The starting design is an antibody Fv that sits against Rof, a transcriptional antiterminator from Gammaproteobacteria, with loops from both VH and VL touching the target.

Target sequence: MSDNPYQPIACGLHESYQYAVMSRTRLNLTWRDDAGQIHQARVLPIDVVTRNKAEYLIVRDPSGEALTVRLDRILGVINLTTGKNLE

Starting design: VH: QVQLVQSGAEVKKPGSSVKVSCKASGYTFTDYGLSWVRQAPGQGLEYLGIINPLFGPANYNEKFKGRVTITADKSTSTAYMELSSLRSEDTAVYYCARMHEDPSEDPDDKDVWGQGTMVTVSS VL: DVVMTQSPLSLPVTLGQPASISCRSSQSLLFDNGDNILYWFQQRPGQSPRRLIYKASNLDSGVPDRFSGSGSGTDFTLKISRVEAEDVGVYYCMQGLTIPYTFGQGTKLEIK

The predicted pose of the binder on its target:
């Protein structure tokens, strides 16, 4: 799981994450961690960053904790403003 | 038109389970999150949880953790809420709802609620 | 859980007169992005709930402009400038910031 090389996501989806960061749009984010466990949380996206040829979404949860999620491990995301999936 | 149509009323014994369905029509089912809310007779509203129909799992009110299961079937555009180990306190109308926090991107988007499903738990 | 406290719980009003409903949360509902994650719902007798106000002060489409919402942080108000017969029902505030989302106890509006 943790050894899987990053698979780039669609450019349109990457741009949607960047727009959500800029607009301070809350998301309902579902993702898989390194152990393969699935998580879901309401989050505020803070930044989209690139490190070592992988792309990450940095988010803050309601408890104030920052989380870093690799974009290709995001399983689903709802834009909480519109109620729609991010595409 | 966008609709959420729920299964019919149920009468259950304590300790049993109930599964309420919520069929969506008039919109793309997998595009929106779907919530479940209940209302005991003469009481206020209580949130149960939400599912992303594109991919589970659901997120639950921890008060119901272990007793509530929310699922979705993409092929039939239907969500389900199952509540187990029923008690008399679970007697309520159960609603499914599609909601968004800010409809400014699509001003015709409104919250949509099912008609409600009465679940009566009697000993 | 965030506790939502409404007042009054019962609100008899004369037709054409204003009505005001208060909602207080046990925690601030102001999120890092500047939004107050507070909603108002109306439930008419025998019907499912319907949202009136989103993010504290924004009117949903199709809701009459005699309804307005205000407040920030922990204190919020729903106002009806001139009550009409169709406004009879129960009004709920809800916080959507922290799971589980929680509702106020409800305010029953009646025409006296």

All structures here are predicted, and every verdict on binding is computed from them rather than measured. Numbering runs sequentially along each chain.

In CDR-H1, the backbone of VH T30, D31 and G33 hydrogen-bonds to the target strand spanning G83 to N85. CDR-H2 lies over target L75, I78 and N85, while CDR-H3 pairs its backbone with target L80 and T81. VL faces an arginine-rich patch made of target R26, R42 and R60, into which VH E101 also reaches to form salt bridges.

The first mutant combines Y to Q at VH position 32 with F to T at VH position 55, and is predicted to reduce affinity relative to the start. In the starting design, VH Y32 rests against target G83 and K84, and VH F55 against target L75. With smaller, polar side chains replacing these rings, the binder cannot be placed reliably. Lost packing is a plausible cause, though neither edit can be blamed individually, and both are dropped.

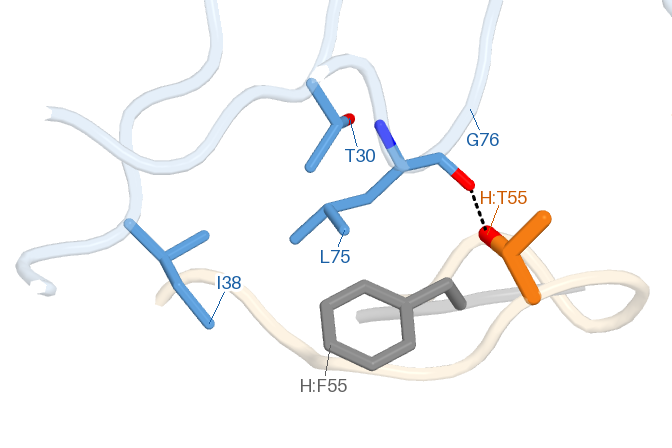
F to T at VH position 55, with the old side chain in gray, the new one in orange, and target T30, I38, L75 and G76 in blue. Each close-up shows one of several predicted models, with close polar atoms joined by dashes; the text counts only contacts that most of the models share.

The mutant with P to I at VH position 57 is predicted to engage the target less strongly than the start does. This CDR-H2 proline only grazes target T30, and the mutant has no dependable pose, so the contacts explain little. Proline restricts the backbone, and the loop may need that restraint in this particular sequence. The start remains the best design so far.

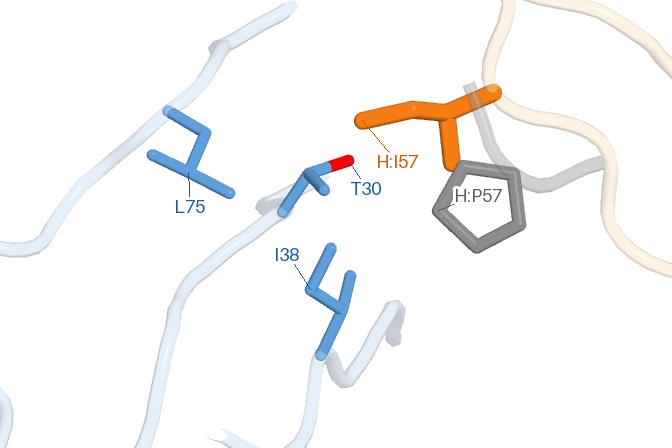
P to I at VH position 57, shown with target T30, I38 and L75.

Changing Y to D at VL position 101 has a favorable computed effect on binding. The CDR-L3 tyrosine hydrogen-bonds to target R42, whereas the aspartate forms a salt bridge with it, and VH E101 gives up its own bridge to that arginine. Backbone hydrogen bonds also appear from VL D32 to target R24 and from VL L97 to target R26. A compact carboxylate probably complements the arginine's charge while letting VL settle against the basic patch. The edit is carried forward.

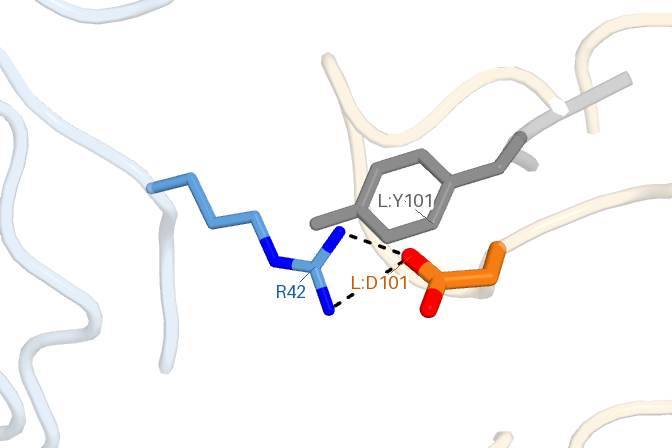
Y to D at VL position 101, shown with target R42.

For Y to W at VH position 32, the prediction is essentially unaltered binding. Tryptophan lies against target G83 and K84 just as tyrosine does, suggesting that the larger ring finds little more to cover. A salt bridge appears between VH D109 and target K84 without evident benefit, and the tyrosine stays.

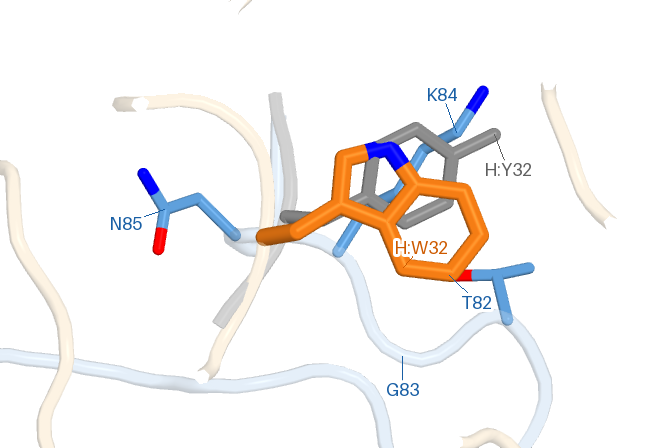
Y to W at VH position 32, beside target T82, G83, K84 and N85.

With F to D at VL position 31, modelled binding holds about steady against the best design so far. The CDR-L1 phenylalanine touches target R26, V43, L44 and P62, and the aspartate keeps only the contact with R26. Elsewhere, VH H100 meets target G83 and VL N33 hydrogen-bonds to target R24. These additions, or a negative charge near a basic surface, may offset the lost nonpolar contact. The edit is not retained.

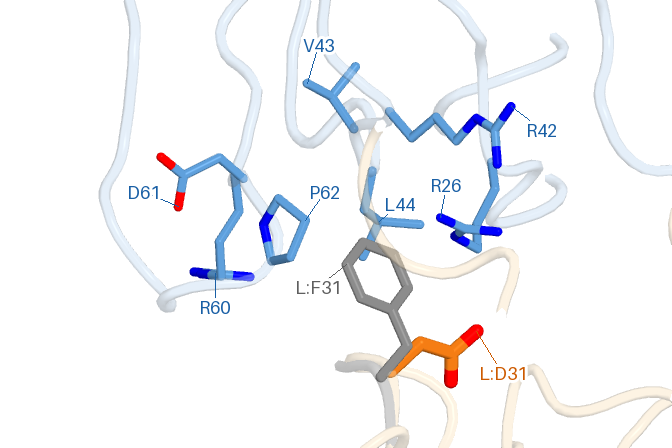
F to D at VL position 31, with target residues including R26, V43, L44 and P62.

The edit of D to R at VL position 101 is predicted to reduce affinity sharply. It removes the carboxylate that pairs with target R42, and no trustworthy pose emerges. The likely reason is that a long, positive side chain now confronts the target's arginine. The predicted order at this position, aspartate above tyrosine and arginine far below aspartate, fits a preference for complementary charge. Aspartate is kept.

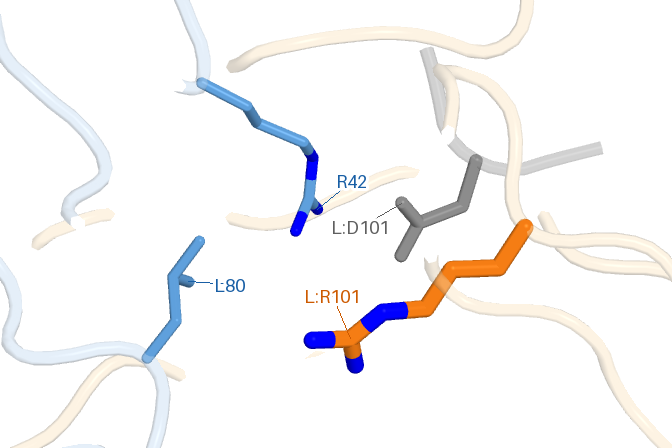
D to R at VL position 101, shown with target R42 and L80.

The mutant with D to S at VH position 31 is expected to engage the target about as strongly as the best design so far. Either residue makes the same main-chain hydrogen bond with the backbone of target N85. Such a bond does not use the side chain, which probably explains the tolerance. The design is left unchanged.

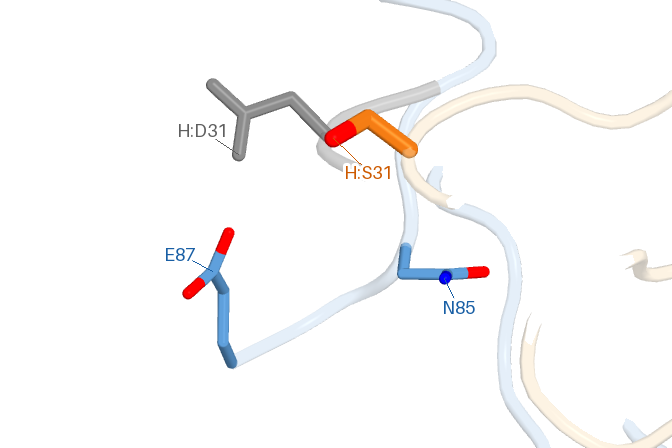
D to S at VH position 31, near target N85 and E87.

Changing G to Y at VH position 56 has a roughly neutral computed effect on binding. The CDR-H2 glycine has no persistent contact with the target, and the tyrosine merely brushes target L75. The ring seems to be accommodated without finding a useful surface, and glycine remains.

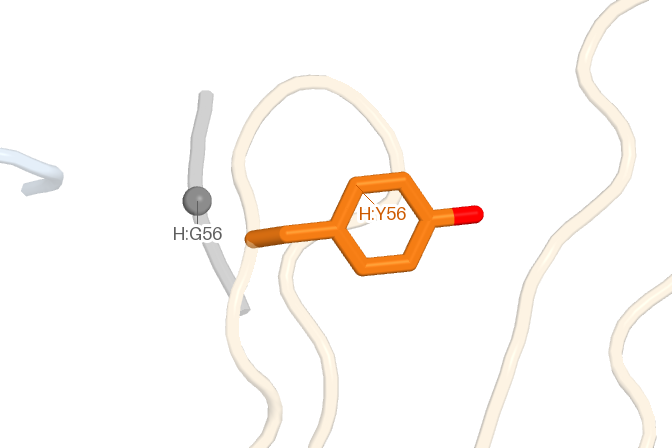
G to Y at VH position 56, with the old binder superimposed on the new pose and no target residue near enough to draw.

For I to L at VL position 99 together with D to W at VL position 101, the prediction is severely impaired binding. Beforehand, VL I99 lies against target A41 and R42 while VL D101 pairs with R42; afterward, the binder's placement is uncertain. Trading the salt bridge for a bulky, uncharged ring would fit the other results at position 101, but leucine's different branching may also contribute. Neither edit is kept.

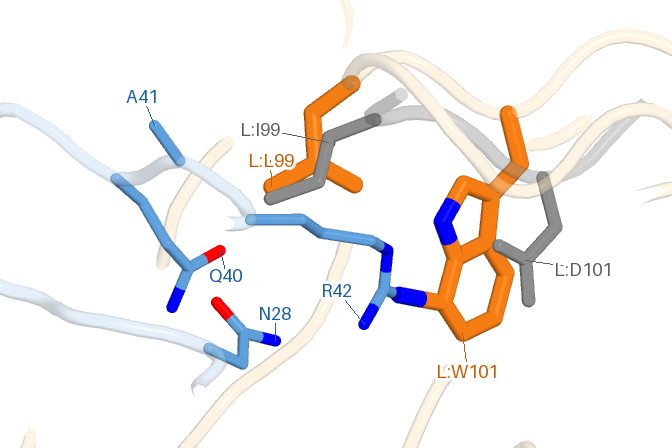
I to L at VL position 99 and D to W at VL position 101, with target N28, Q40, A41 and R42.

With D to E at VH position 102, modelled binding improves over the best design so far. Both residues sit in CDR-H3 against target T81 and share a backbone hydrogen bond with it. Glutamate preserves the charge and adds a methylene group, but the unchanged contacts do not account for the gain. This edit is carried forward alongside VL D101.

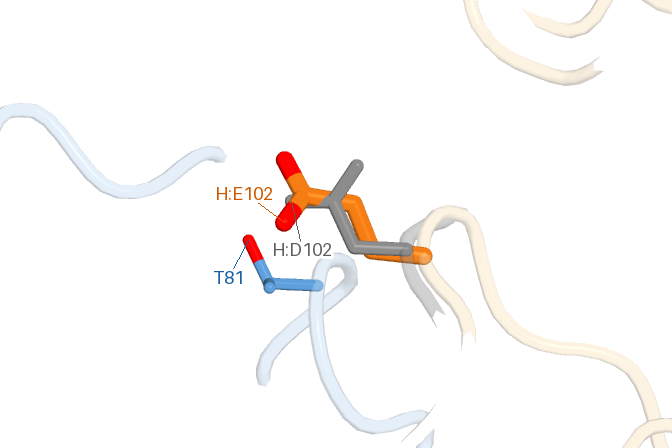
D to E at VH position 102, shown with target T81.

The pairing of P to T at VH position 53 with P to I at VH position 57 is predicted to enhance affinity greatly. VH P53 has no lasting target contact, whereas threonine, which brings a hydroxyl group, hydrogen-bonds to target N85. VH P57, which in the best design so far rests on target T30 and I38, gives way to an isoleucine against target T30 and L75. In addition, VH Y32 and G33 gain backbone hydrogen bonds to target N85, and VH I50 comes against target I78.

Replacing both prolines may let CDR-H2 adopt a shape that also seats CDR-H1 more closely. Isoleucine at position 57 was unfavorable alone in the starting design, so its effect seems to depend on the threonine or on the edits already carried. Threonine is not tested alone, and the credit therefore belongs to the pair. Both are carried forward.

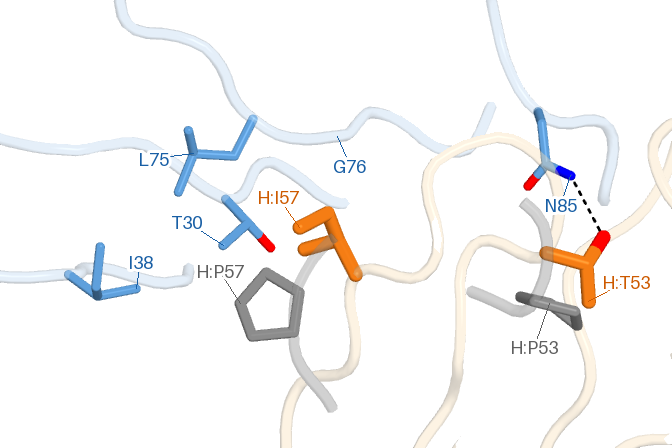
P to T at VH position 53 and P to I at VH position 57, with target T30, I38, L75, G76 and N85.

The mutant with Y to F at VH position 32 and I to M at VL position 37 is expected to engage the target about as strongly as the best design so far. Phenylalanine still covers target G83 and K84, although the backbone hydrogen bond to target N85 is no longer seen. Methionine takes over isoleucine's contact with target R26. Both conservative edits appear to preserve the packing, and neither is adopted.

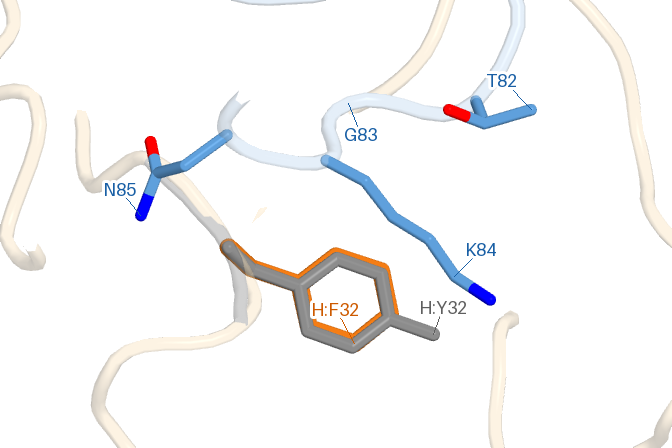
Y to F at VH position 32, beside target T82, G83, K84 and N85.

Changing F to H at VL position 31 is computed to be about neutral for binding. The histidine ring lies against target R26 and L44, as the phenylalanine does. Taken with the aspartate mutant, this suggests that the position does not require a hydrophobic side chain. Phenylalanine stays.

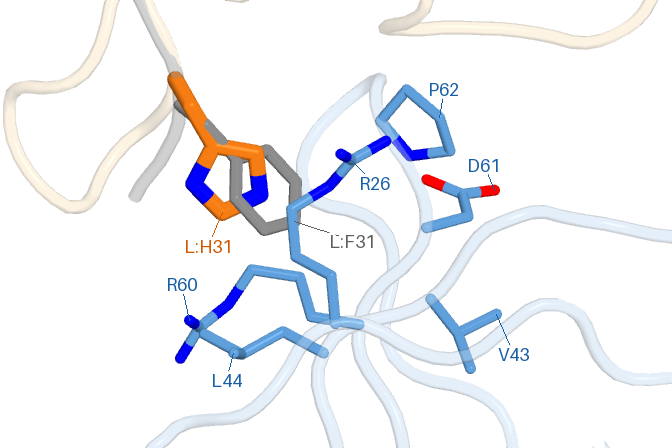
F to H at VL position 31, with target residues including R26, L44 and R60.

For D to L at VH position 31 together with I to D at VH position 50, the prediction is impaired binding. Leucine keeps the backbone bond with target N85, adds contact with target K84 and removes a negative charge near target E87. Aspartate exchanges isoleucine's packing against target I78 for a hydrogen bond to target N28 and a salt bridge with target R42. Meanwhile, VH Y32 loses its backbone bond to target N85. The new polar contacts may fail to repay the lost packing and the cost of stripping water from a carboxylate, but the effects of the edits cannot be separated. Both are dropped.

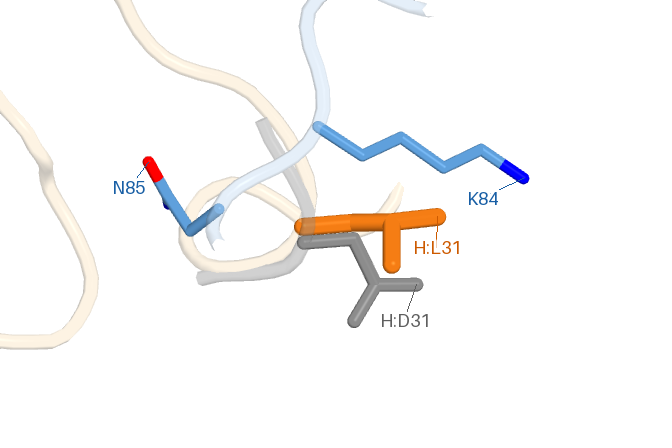
D to L at VH position 31, shown with target K84 and N85.

With D to N at VH position 109, modelled binding holds about steady. This CDR-H3 residue is peripheral in both forms, lightly touching target K84 as aspartate and target T82 as asparagine. Its charge appears to matter little, and the edit is not retained.

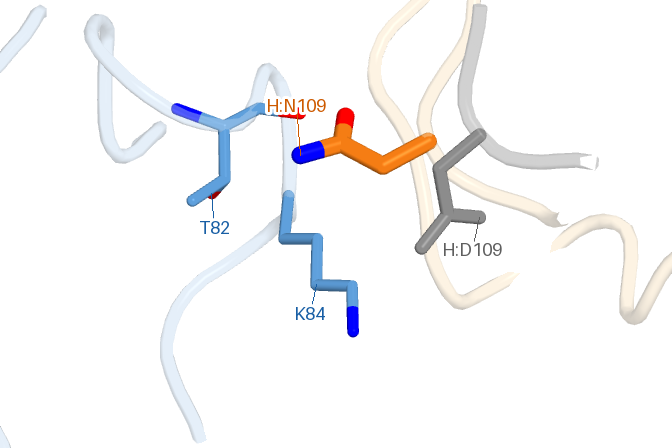
D to N at VH position 109, shown with target T82 and K84.

The best design overall carries Y to D at VL position 101 and, in VH, P to T at position 53, P to I at position 57 and D to E at position 102. Its predicted binding is far better than that of the start, and its interface is modelled with confidence.

Final design: VH: QVQLVQSGAEVKKPGSSVKVSCKASGYTFTDYGLSWVRQAPGQGLEYLGIINTLFGIANYNEKFKGRVTITADKSTSTAYMELSSLRSEDTAVYYCARMHEEPSEDPDDKDVWGQGTMVTVSS VL: DVVMTQSPLSLPVTLGQPASISCRSSQSLLFDNGDNILYWFQQRPGQSPRRLIYKASNLDSGVPDRFSGSGSGTDFTLKISRVEAEDVGVYYCMQGLTIPDTFGQGTKLEIK

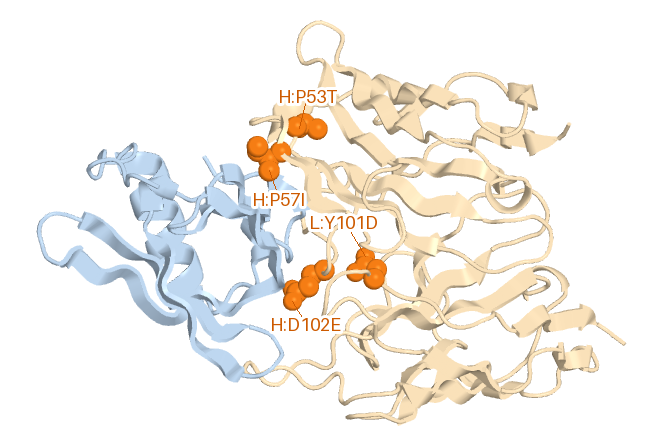
The whole final complex, with the target in pale blue, the binder in pale orange and the side chains that differ from the start as orange spheres.

Against this target, the predictions favor a binder that meets the arginine patch with well-placed acids. The clearest case is aspartate at VL position 101, opposite target R42. VH E101 and VL D32 pair with target R26 and R60 respectively, although neither position is varied. Along target L80 to N85, the interface rests largely on backbone hydrogen bonds from CDR-H3 and CDR-H1, with glutamate preferred to aspartate at VH position 102 and Y, W or F accommodated at VH position 32. In CDR-H2, the favored combination is a small hydrogen-bonding threonine at VH position 53, facing target N85, with a nonpolar isoleucine at VH position 57 over target T30 and L75, while VH I50 covers target I78.

VH positions 31, 56 and 109 and VL position 31 tolerate the single edits tried, without predicted gain. The predictions argue most directly against a positive charge at VL position 101, and they caution against replacing VH P57 alone in the starting sequence. On the less certain evidence of paired edits, they also disfavor tryptophan at VL position 101, small polar replacements for the rings at VH positions 32 and 55, and an acid at VH position 50, even though that acid forms a salt bridge.